Substitutions in a nanobody designed against dethiobiotin synthase

The target was dethiobiotin synthase from Pasteurellaceae: MGKVLFVSGIDTDIGKSIATGYYAKHLMQQGYSVITQKMVQTGCQDISTDIIVHRKIQGIALTEEDRQGITCPYLFDYPCSPHLSARLQQTCIDEKTIEKSTALLAQNYDYVLLEGAGA

The starting nanobody, numbered sequentially rather than by an antibody scheme, was: QVQLQESGGGLVQTGGSLRLSCKASGRSFSSLAMAWSRQAPGKQREFVASISSSGSGTYYSGSVKGRFTVSRDNAKETVYLQMNDLKPEDSAVYYCAAAESGSASRAVPLYDYWGRGTQVTVSS

Co-folded model of the target and the binder:
Amino acid sequence: MGKVLFVSGIDTDIGKSIATGYYAKHLMQQGYSVITQKMVQTGCQDISTDIIVHRKIQGIALTEEDRQGITCPYLFDYPCSPHLSARLQQTCIDEKTIEKSTALLAQNYDYVLLEGAGA
Amino acid sequence: QVQLQESGGGLVQTGGSLRLSCKASGRSFSSLAMAWSRQAPGKQREFVASISSSGSGTYYSGSVKGRFTVSRDNAKETVYLQMNDLKPEDSAVYYCAAAESGSASRAVPLYDYWGRGTQVTVSS
């Protein structure tokens, strides 16, 4: 099982995404297999824009897990907080679904960098 | 523990419409999130649409948004996929899926139960 590292404590969403991407790149340069993950992202369709930023910094193409949605299981159109976005789409964010996605990633990577939702 | 049966597939011309149904049995349908995926020959299974247990949370892939509508009827224990303006690239086996969570996710591998599929063929 790979290690899950949580990325938090950064004031802006773009700063957090850049930091997550560079940390992933740093671990890859040390020879580890690394994937980044979002639990939720708002203001996007089809693919998380934060995940796109991570892959650009890592210098890799979108992965199969990205295409499958495992790296961002909840993706909402509205550009607001995750809870407000879920209520506007009349759904809930299920912790067990997120845990399942993280566990799948950890089976295949040395590190999973889990980026928290924005402030 | 949940059995899913798709129906409504068939042959249709480009620009046509088709409505798929998926009947659930075994567990309380009203607590399940439901999804549709599809797989064309030689391609990987891809997400099409999903709907929360309440019926109000819906997600669509970019390739079908505006053309397909997912809906559900909890009294009939059935989920539907209305497919309009069909294109040859929509030709695939369509699969129904369910998750015990009740929360709709686009991540196909996270669904717990799967149907046997129904073939949709769109001719030019």

All structures and changes in binding described here were computational predictions, and none was checked by experiment.

Round 1 tried L110Y, which in terms of predicted binding was a step backward from the starting design. The binder's L110, in CDR3, had rested against K100 and S101 on a target helix, with its backbone hydrogen bonded to K100. The tyrosine variant could not be placed reliably on the target, so its contacts were unknown. A long, rigid ring may have fitted this helix surface less well than leucine. The starting sequence remained the working design.

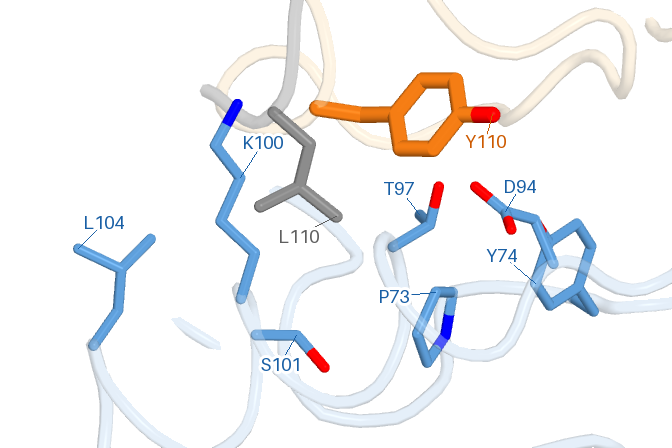
L110Y laid onto the starting pose near target T97, K100, S101 and L104, with the old side chain gray, the new one orange and target residues blue. Throughout, dashed lines are the polar contacts of just the one model drawn; the description keeps to bonds found in a majority of the models.

In round 2, the S56N+L110F variant was predicted to lose affinity for the target. In CDR2, S56 had hydrogen bonded to the backbone of target Q90, while L110 lay against the helix. No dependable complex emerged. Phenylalanine lacks the tyrosine hydroxyl, hinting that the ring itself was unwelcome, although the longer asparagine could have contributed too. Neither substitution was kept.

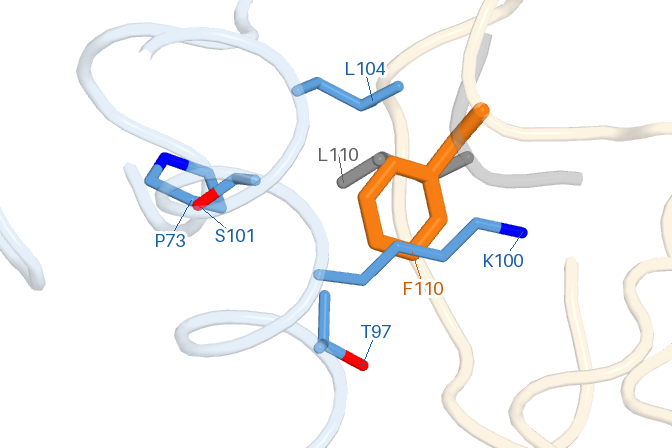
L110F beside target P73, T97, K100, S101 and L104.

With S56L+L110E in place in round 3, computed binding fell, and the pair was dropped. The model gave no trustworthy arrangement to inspect. Leucine could not have reproduced the serine's hydrogen bond to target Q90, and glutamate put a charge where a hydrophobic side chain had been. Any attraction to the nearby target K100 was apparently too little to compensate.

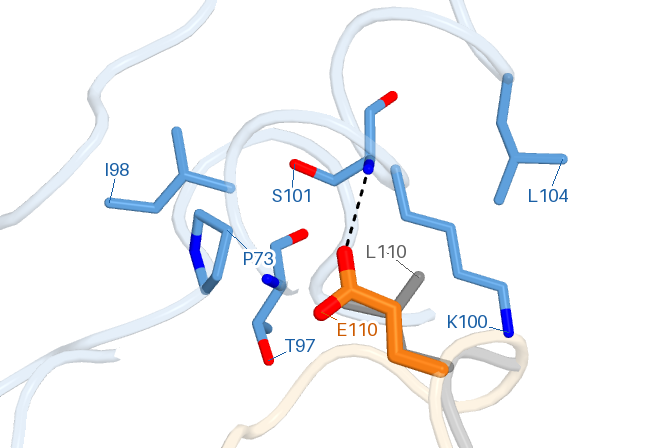
L110E with target T97, I98, K100, S101 and L104.

Round 4 introduced L32Y+S54D, which conferred improved predicted binding when judged against the working design. Neither binder position, 32 in CDR1 or 54 in CDR2, held a steady contact with the target before or after. Elsewhere, the binder's V108 gained a main-chain hydrogen bond with the backbone of target Q68. The effect may have been indirect, but the local contacts did not explain it or single out either substitution. Both entered the working design.

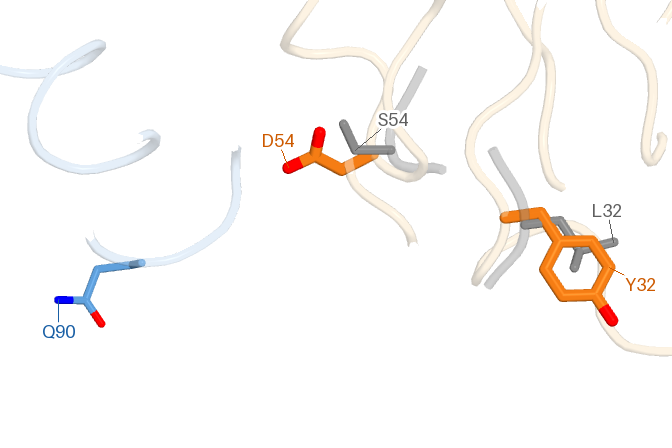
S54D and L32Y, shown with target Q90.

In round 5, S105A+P109A was modelled as a strongly affinity-reducing change and was discarded. Within CDR3, S105 had hydrogen bonded to the backbone of target P73, and P109 had sat against target Q68 and I70. The variant had no well-defined binding mode. The alanines removed a hydroxyl and a ring that both packs and restrains the backbone, so the loop plausibly lost anchoring, shape or both.

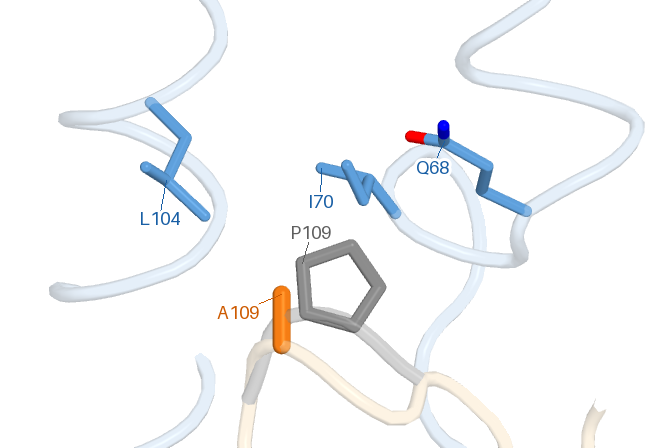
P109A next to target Q68, I70 and L104.

Round 6 returned to L110Y, now alongside Y32 and D54, and it seemed to hurt predicted binding badly. The leucine had still been lying against target K100 and S101, whereas the tyrosine variant again could not be positioned with confidence. Seeing the same substitution lose on its own in both backgrounds strengthened the inference that tyrosine suited this site poorly. Leucine stayed.

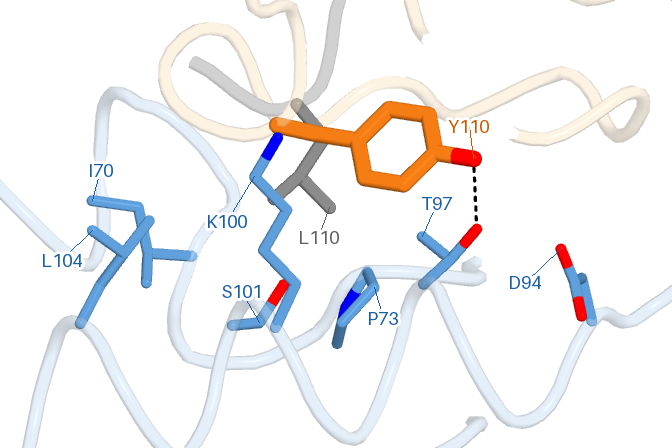
L110Y among target I70, P73, T97, K100, S101 and L104.

In round 7, A107Y was a large step backward in predicted binding. The small CDR3 alanine had nestled against target G69 and P73. Because glycine has no side chain, a contact there brings the binder close to the target's main chain, probably leaving little room for a phenol ring. The variant's structure was too uncertain to confirm a clash, and alanine was retained.

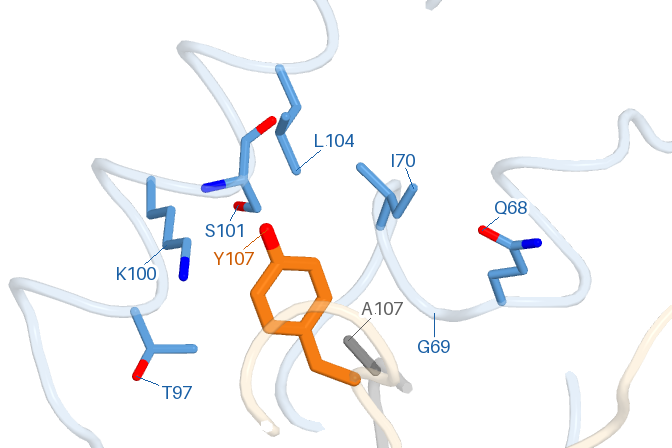
A107Y near target Q68, G69, I70 and L104.

The S101G variant of round 8 was expected to keep roughly the affinity of the working design. The binder's S101, in CDR3, had hydrogen bonded to and leaned on target D94, which glycine only grazed. Hydrogen bonds from binder S103 to target Y74 and from binder V108 to target Q68 also disappeared, while binder S105 gained packing against Y74. Either the lost bonds were worth little or the new packing offset them. With no gain, the substitution was not carried forward.

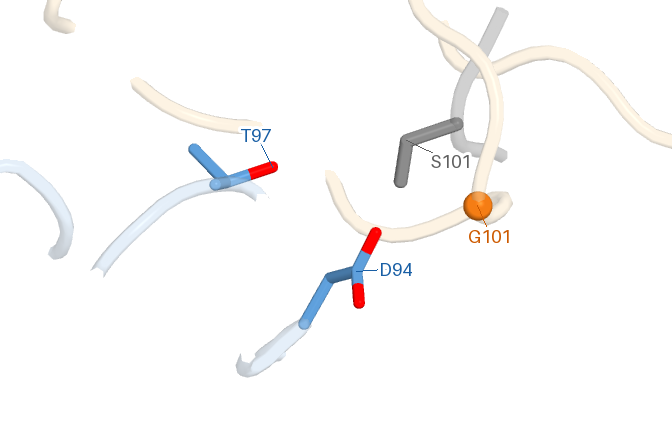
S101G with target D94 and T97.

With Y59F+L110F in round 9, modelled binding fell sharply. The binder's Y59, in CDR2, had lain against target F76, and its L110 against target K100 and S101. The variant yielded no reliable complex. Phenylalanine preserves the ring at 59, so suspicion fell more naturally on another aromatic at 110, but the loss of the Y59 hydroxyl was not tested alone. The working design was unchanged.

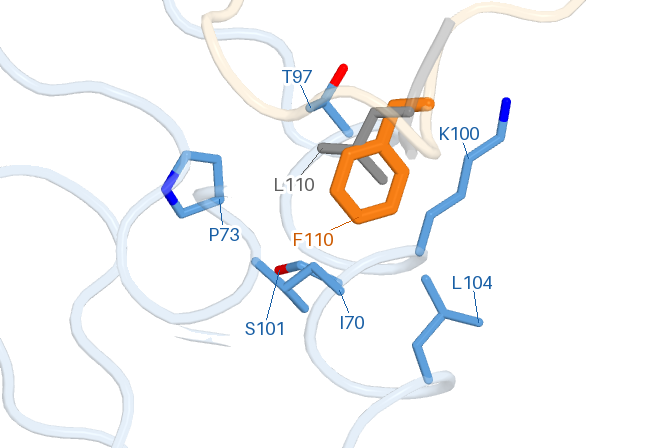
L110F surrounded by target I70, P73, T97, K100, S101 and L104.

Round 10 brought S105R+L110I, which conferred greatly diminished predicted binding and was set aside. The new contacts could not be established. Arginine replaced the short serine that had reached the backbone of target P73, and may have been too large for so close an approach. Isoleucine matches leucine in size but branches nearer the backbone, so it too might have disturbed the fit against target K100 and S101.

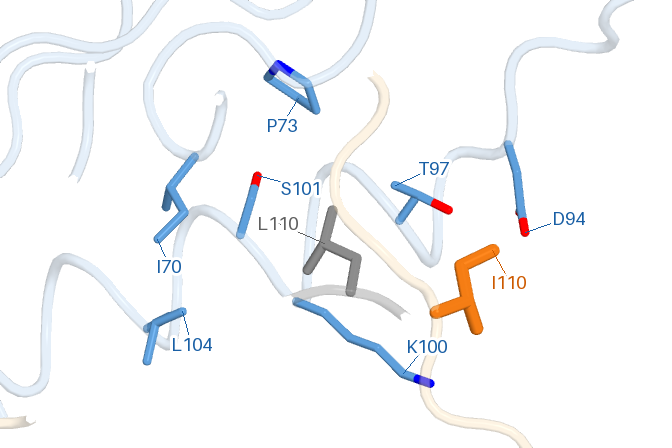
L110I beside target I70, P73, T97, K100 and S101.

In round 11, S103A was computed to be an affinity-enhancing change. This CDR3 serine had hydrogen bonded to target Y74 and to the backbone of C92 and I93, while also resting against C92 and I93. Alanine gave up those bonds and settled against target Y74, T91, C92 and I93, and the binder's S105 picked up contact with Y74. A hydroxyl must shed water to enter an interface, and its bonds here may not have repaid that cost as well as simple methyl packing did. A103 joined the working design.

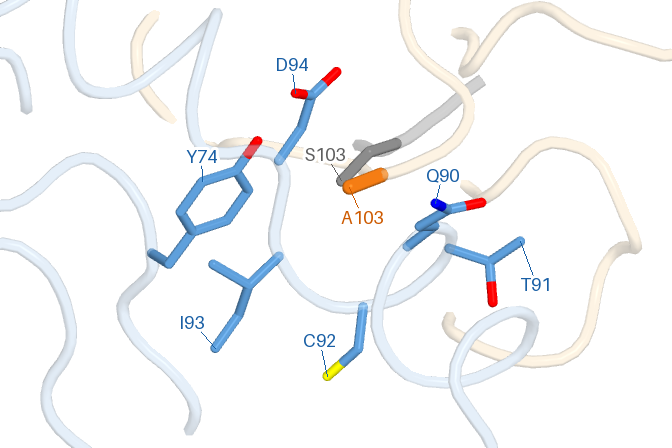
S103A with target Y74, T91, C92 and I93.

Round 12 tested Y59D+A103I, which appeared in the prediction to hurt binding severely. Binder position 59 lost its packing on target F76, and the aspartate merely brushed target L75. Isoleucine still met target Y74 and C92 but exchanged T91 and I93 for D94.

The changes spread further. The binder's Y60 and S105 lost their hydrogen bonds to target Q45 and P73, respectively. Its R106 stopped packing against target D46 and bonded to the backbone of Q45 and P73, and its Q44 met target E64. This suggested a shifted interface, caused by the missing ring, the added bulk or both. Neither substitution was kept.

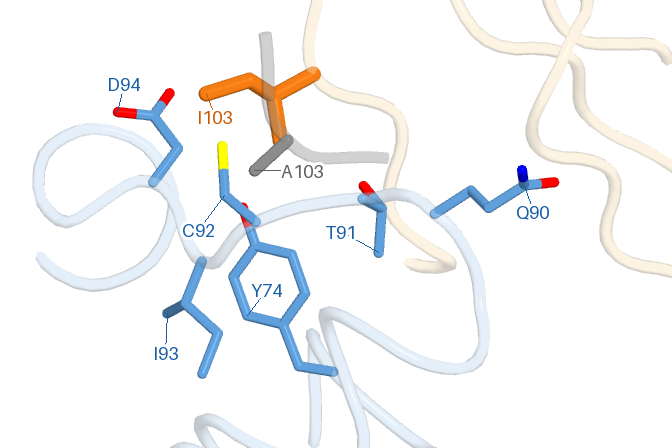
A103I beside target Y74 and the stretch from Q90 to D94.

In round 13, S101R+G102R was a major setback for predicted binding. In the binder, S101 had hydrogen bonded to target D94, and G102 had only skimmed target Q90 and T91. Arginine might look a natural partner for D94, but no credible complex resulted. Adjacent bulky cations could have crowded the site, or CDR3 may have needed glycine's backbone freedom. The pair was rejected.

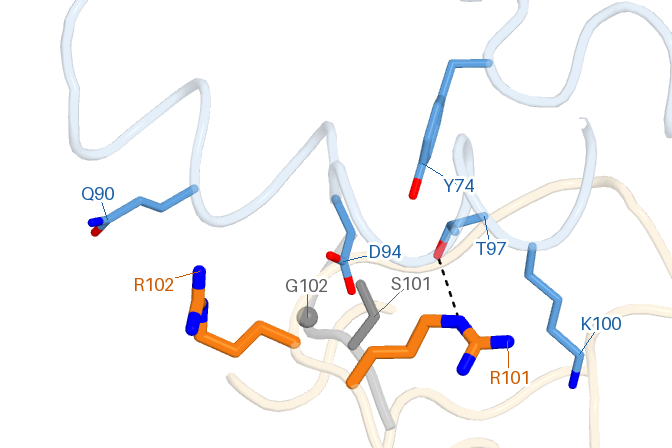
S101R and G102R near target Y74, Q90, D94, T97 and K100.

The R106G variant of round 14 was predicted to lose a great deal of affinity. The CDR3 arginine had hydrogen bonded to the backbone of target D46 and stretched along D46 and L75. Glycine made only glancing contact with target Q68 and P73, and the backbone bond from binder Y60 to target Q45 vanished as well. Removing the side chain probably cost an anchor and loosened the loop. The working design kept arginine.

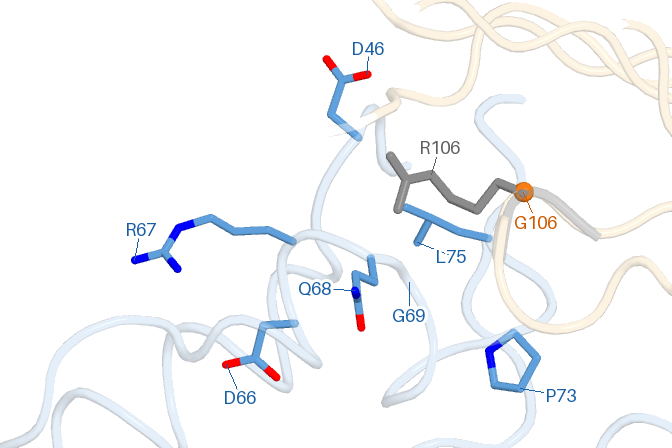
R106G with target D46, Q68, P73 and L75.

With A99L+R106N in place in round 15, predicted binding rose. Asparagine traded the arginine's contacts for a hydrogen bond to the backbone of target L75, a job well suited to a compact amide. Earlier in CDR3, A99 had made no steady contact, and leucine just reached target T97 and K100. The gain came despite lost packing of binder S105 on target Y74 and of binder L110 on target T97. Position 106 apparently did not require a positive charge, though the credit could not be divided between the substitutions. Both were carried forward.

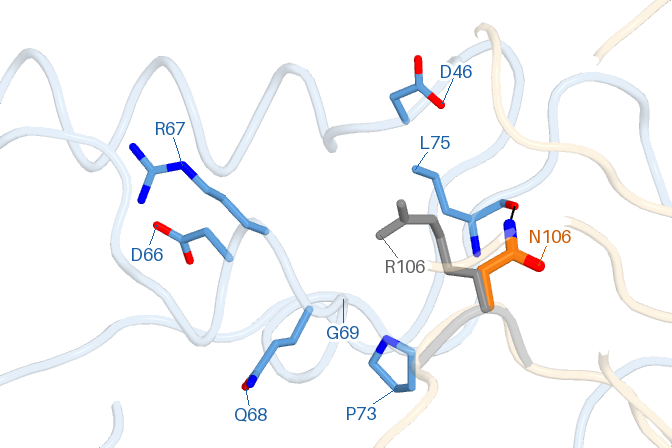
R106N among target D46, Q68, G69, P73 and L75.

Judged against that working design, S56K+S105D in round 16 conferred much weaker computed binding. The binder's S56 had by then been only lightly touching target T91, whereas its S105 still bonded to the backbone of target P73. The variant's placement was unresolved. A proline backbone offers only a carbonyl acceptor, to which a charged aspartate cannot donate, making S105D a plausible cause without clearing the lysine. Both were dropped.

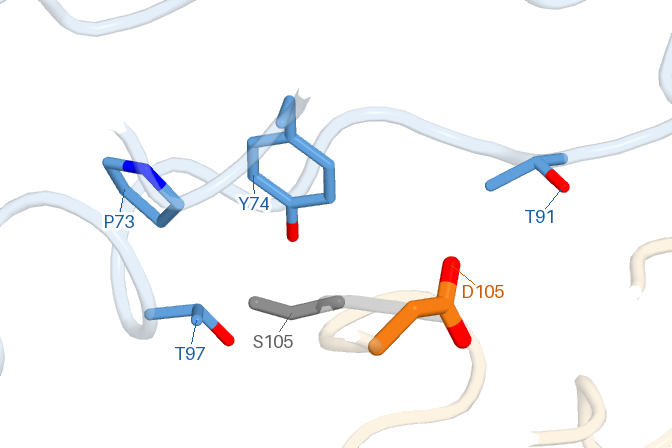
S105D next to target P73, Y74, T91 and T97.

In round 17, A103R+N106P was modelled as an affinity-reducing change and was not adopted. The binder's A103 had fitted against target Y74, T91, C92 and I93, with a main-chain bond to Q90. Arginine instead bonded to the backbone of target T91 and I93 and lay along C92, I93 and D94, giving up Y74. Proline lost the bond to target L75 and sat only loosely near Q68, P73 and L75, while binder D54 lost its packing on target T91. The arginine's new bonds apparently could not cover these combined losses.

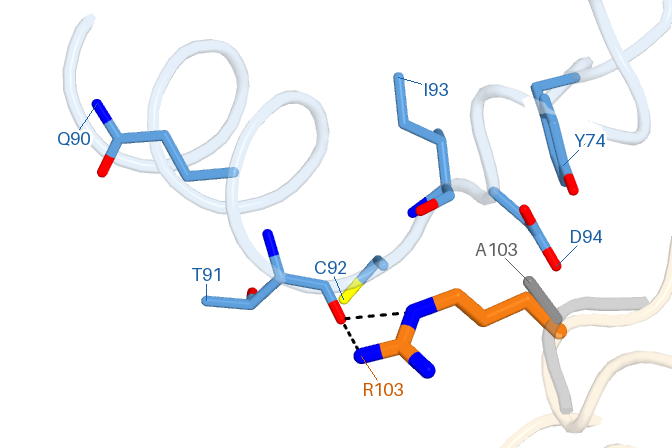
A103R with target Y74, T91, C92, I93 and D94.

The best design was the one from round 15, which carried L32Y+S54D+A99L+S103A+R106N and was predicted to bind far better than the start, with a confidently modelled interface: QVQLQESGGGLVQTGGSLRLSCKASGRSFSSYAMAWSRQAPGKQREFVASISSDGSGTYYSGSVKGRFTVSRDNAKETVYLQMNDLKPEDSAVYYCAALESGAASNAVPLYDYWGRGTQVTVSS

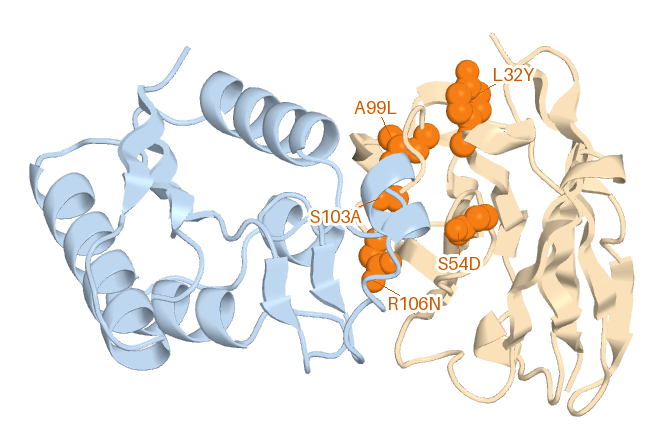
The whole final complex, with the target pale blue, the binder pale orange and the side chains that differ from the start as orange spheres.

Overall, the predictions favored a binder whose CDR3 met the target's loops and main chain with compact side chains. They preferred alanine at 103, against target Y74 and T91 to I93, the only gain traced to a single substitution. They also favored hydrogen bond donors at 105 and 106, with serine reaching the backbone of target P73 and asparagine that of L75. Further along, the preferred binder had a small A107 on target G69, P109 on target Q68 and I70, and an aliphatic L110 on target K100 and S101.

Around that core, the favored design kept an aromatic Y59 against target F76, placed D54 against target T91, and used the backbone of Y60 and G62 to bond to target Q45 and D46. Salt bridges from binder K65 to target D77 and from binder D112 to target K100 were present but never tested, while the bond from binder S101 to target D94 looked dispensable.

The predictions argued most directly against tyrosine at binder positions 107 or 110 and glycine at 106. With less certainty, because these came in pairs, they discouraged other replacements of L110, bulky residues at 101 to 103, alanine or a charge at 105, proline at 106, alanine at 109 and aspartate at 59.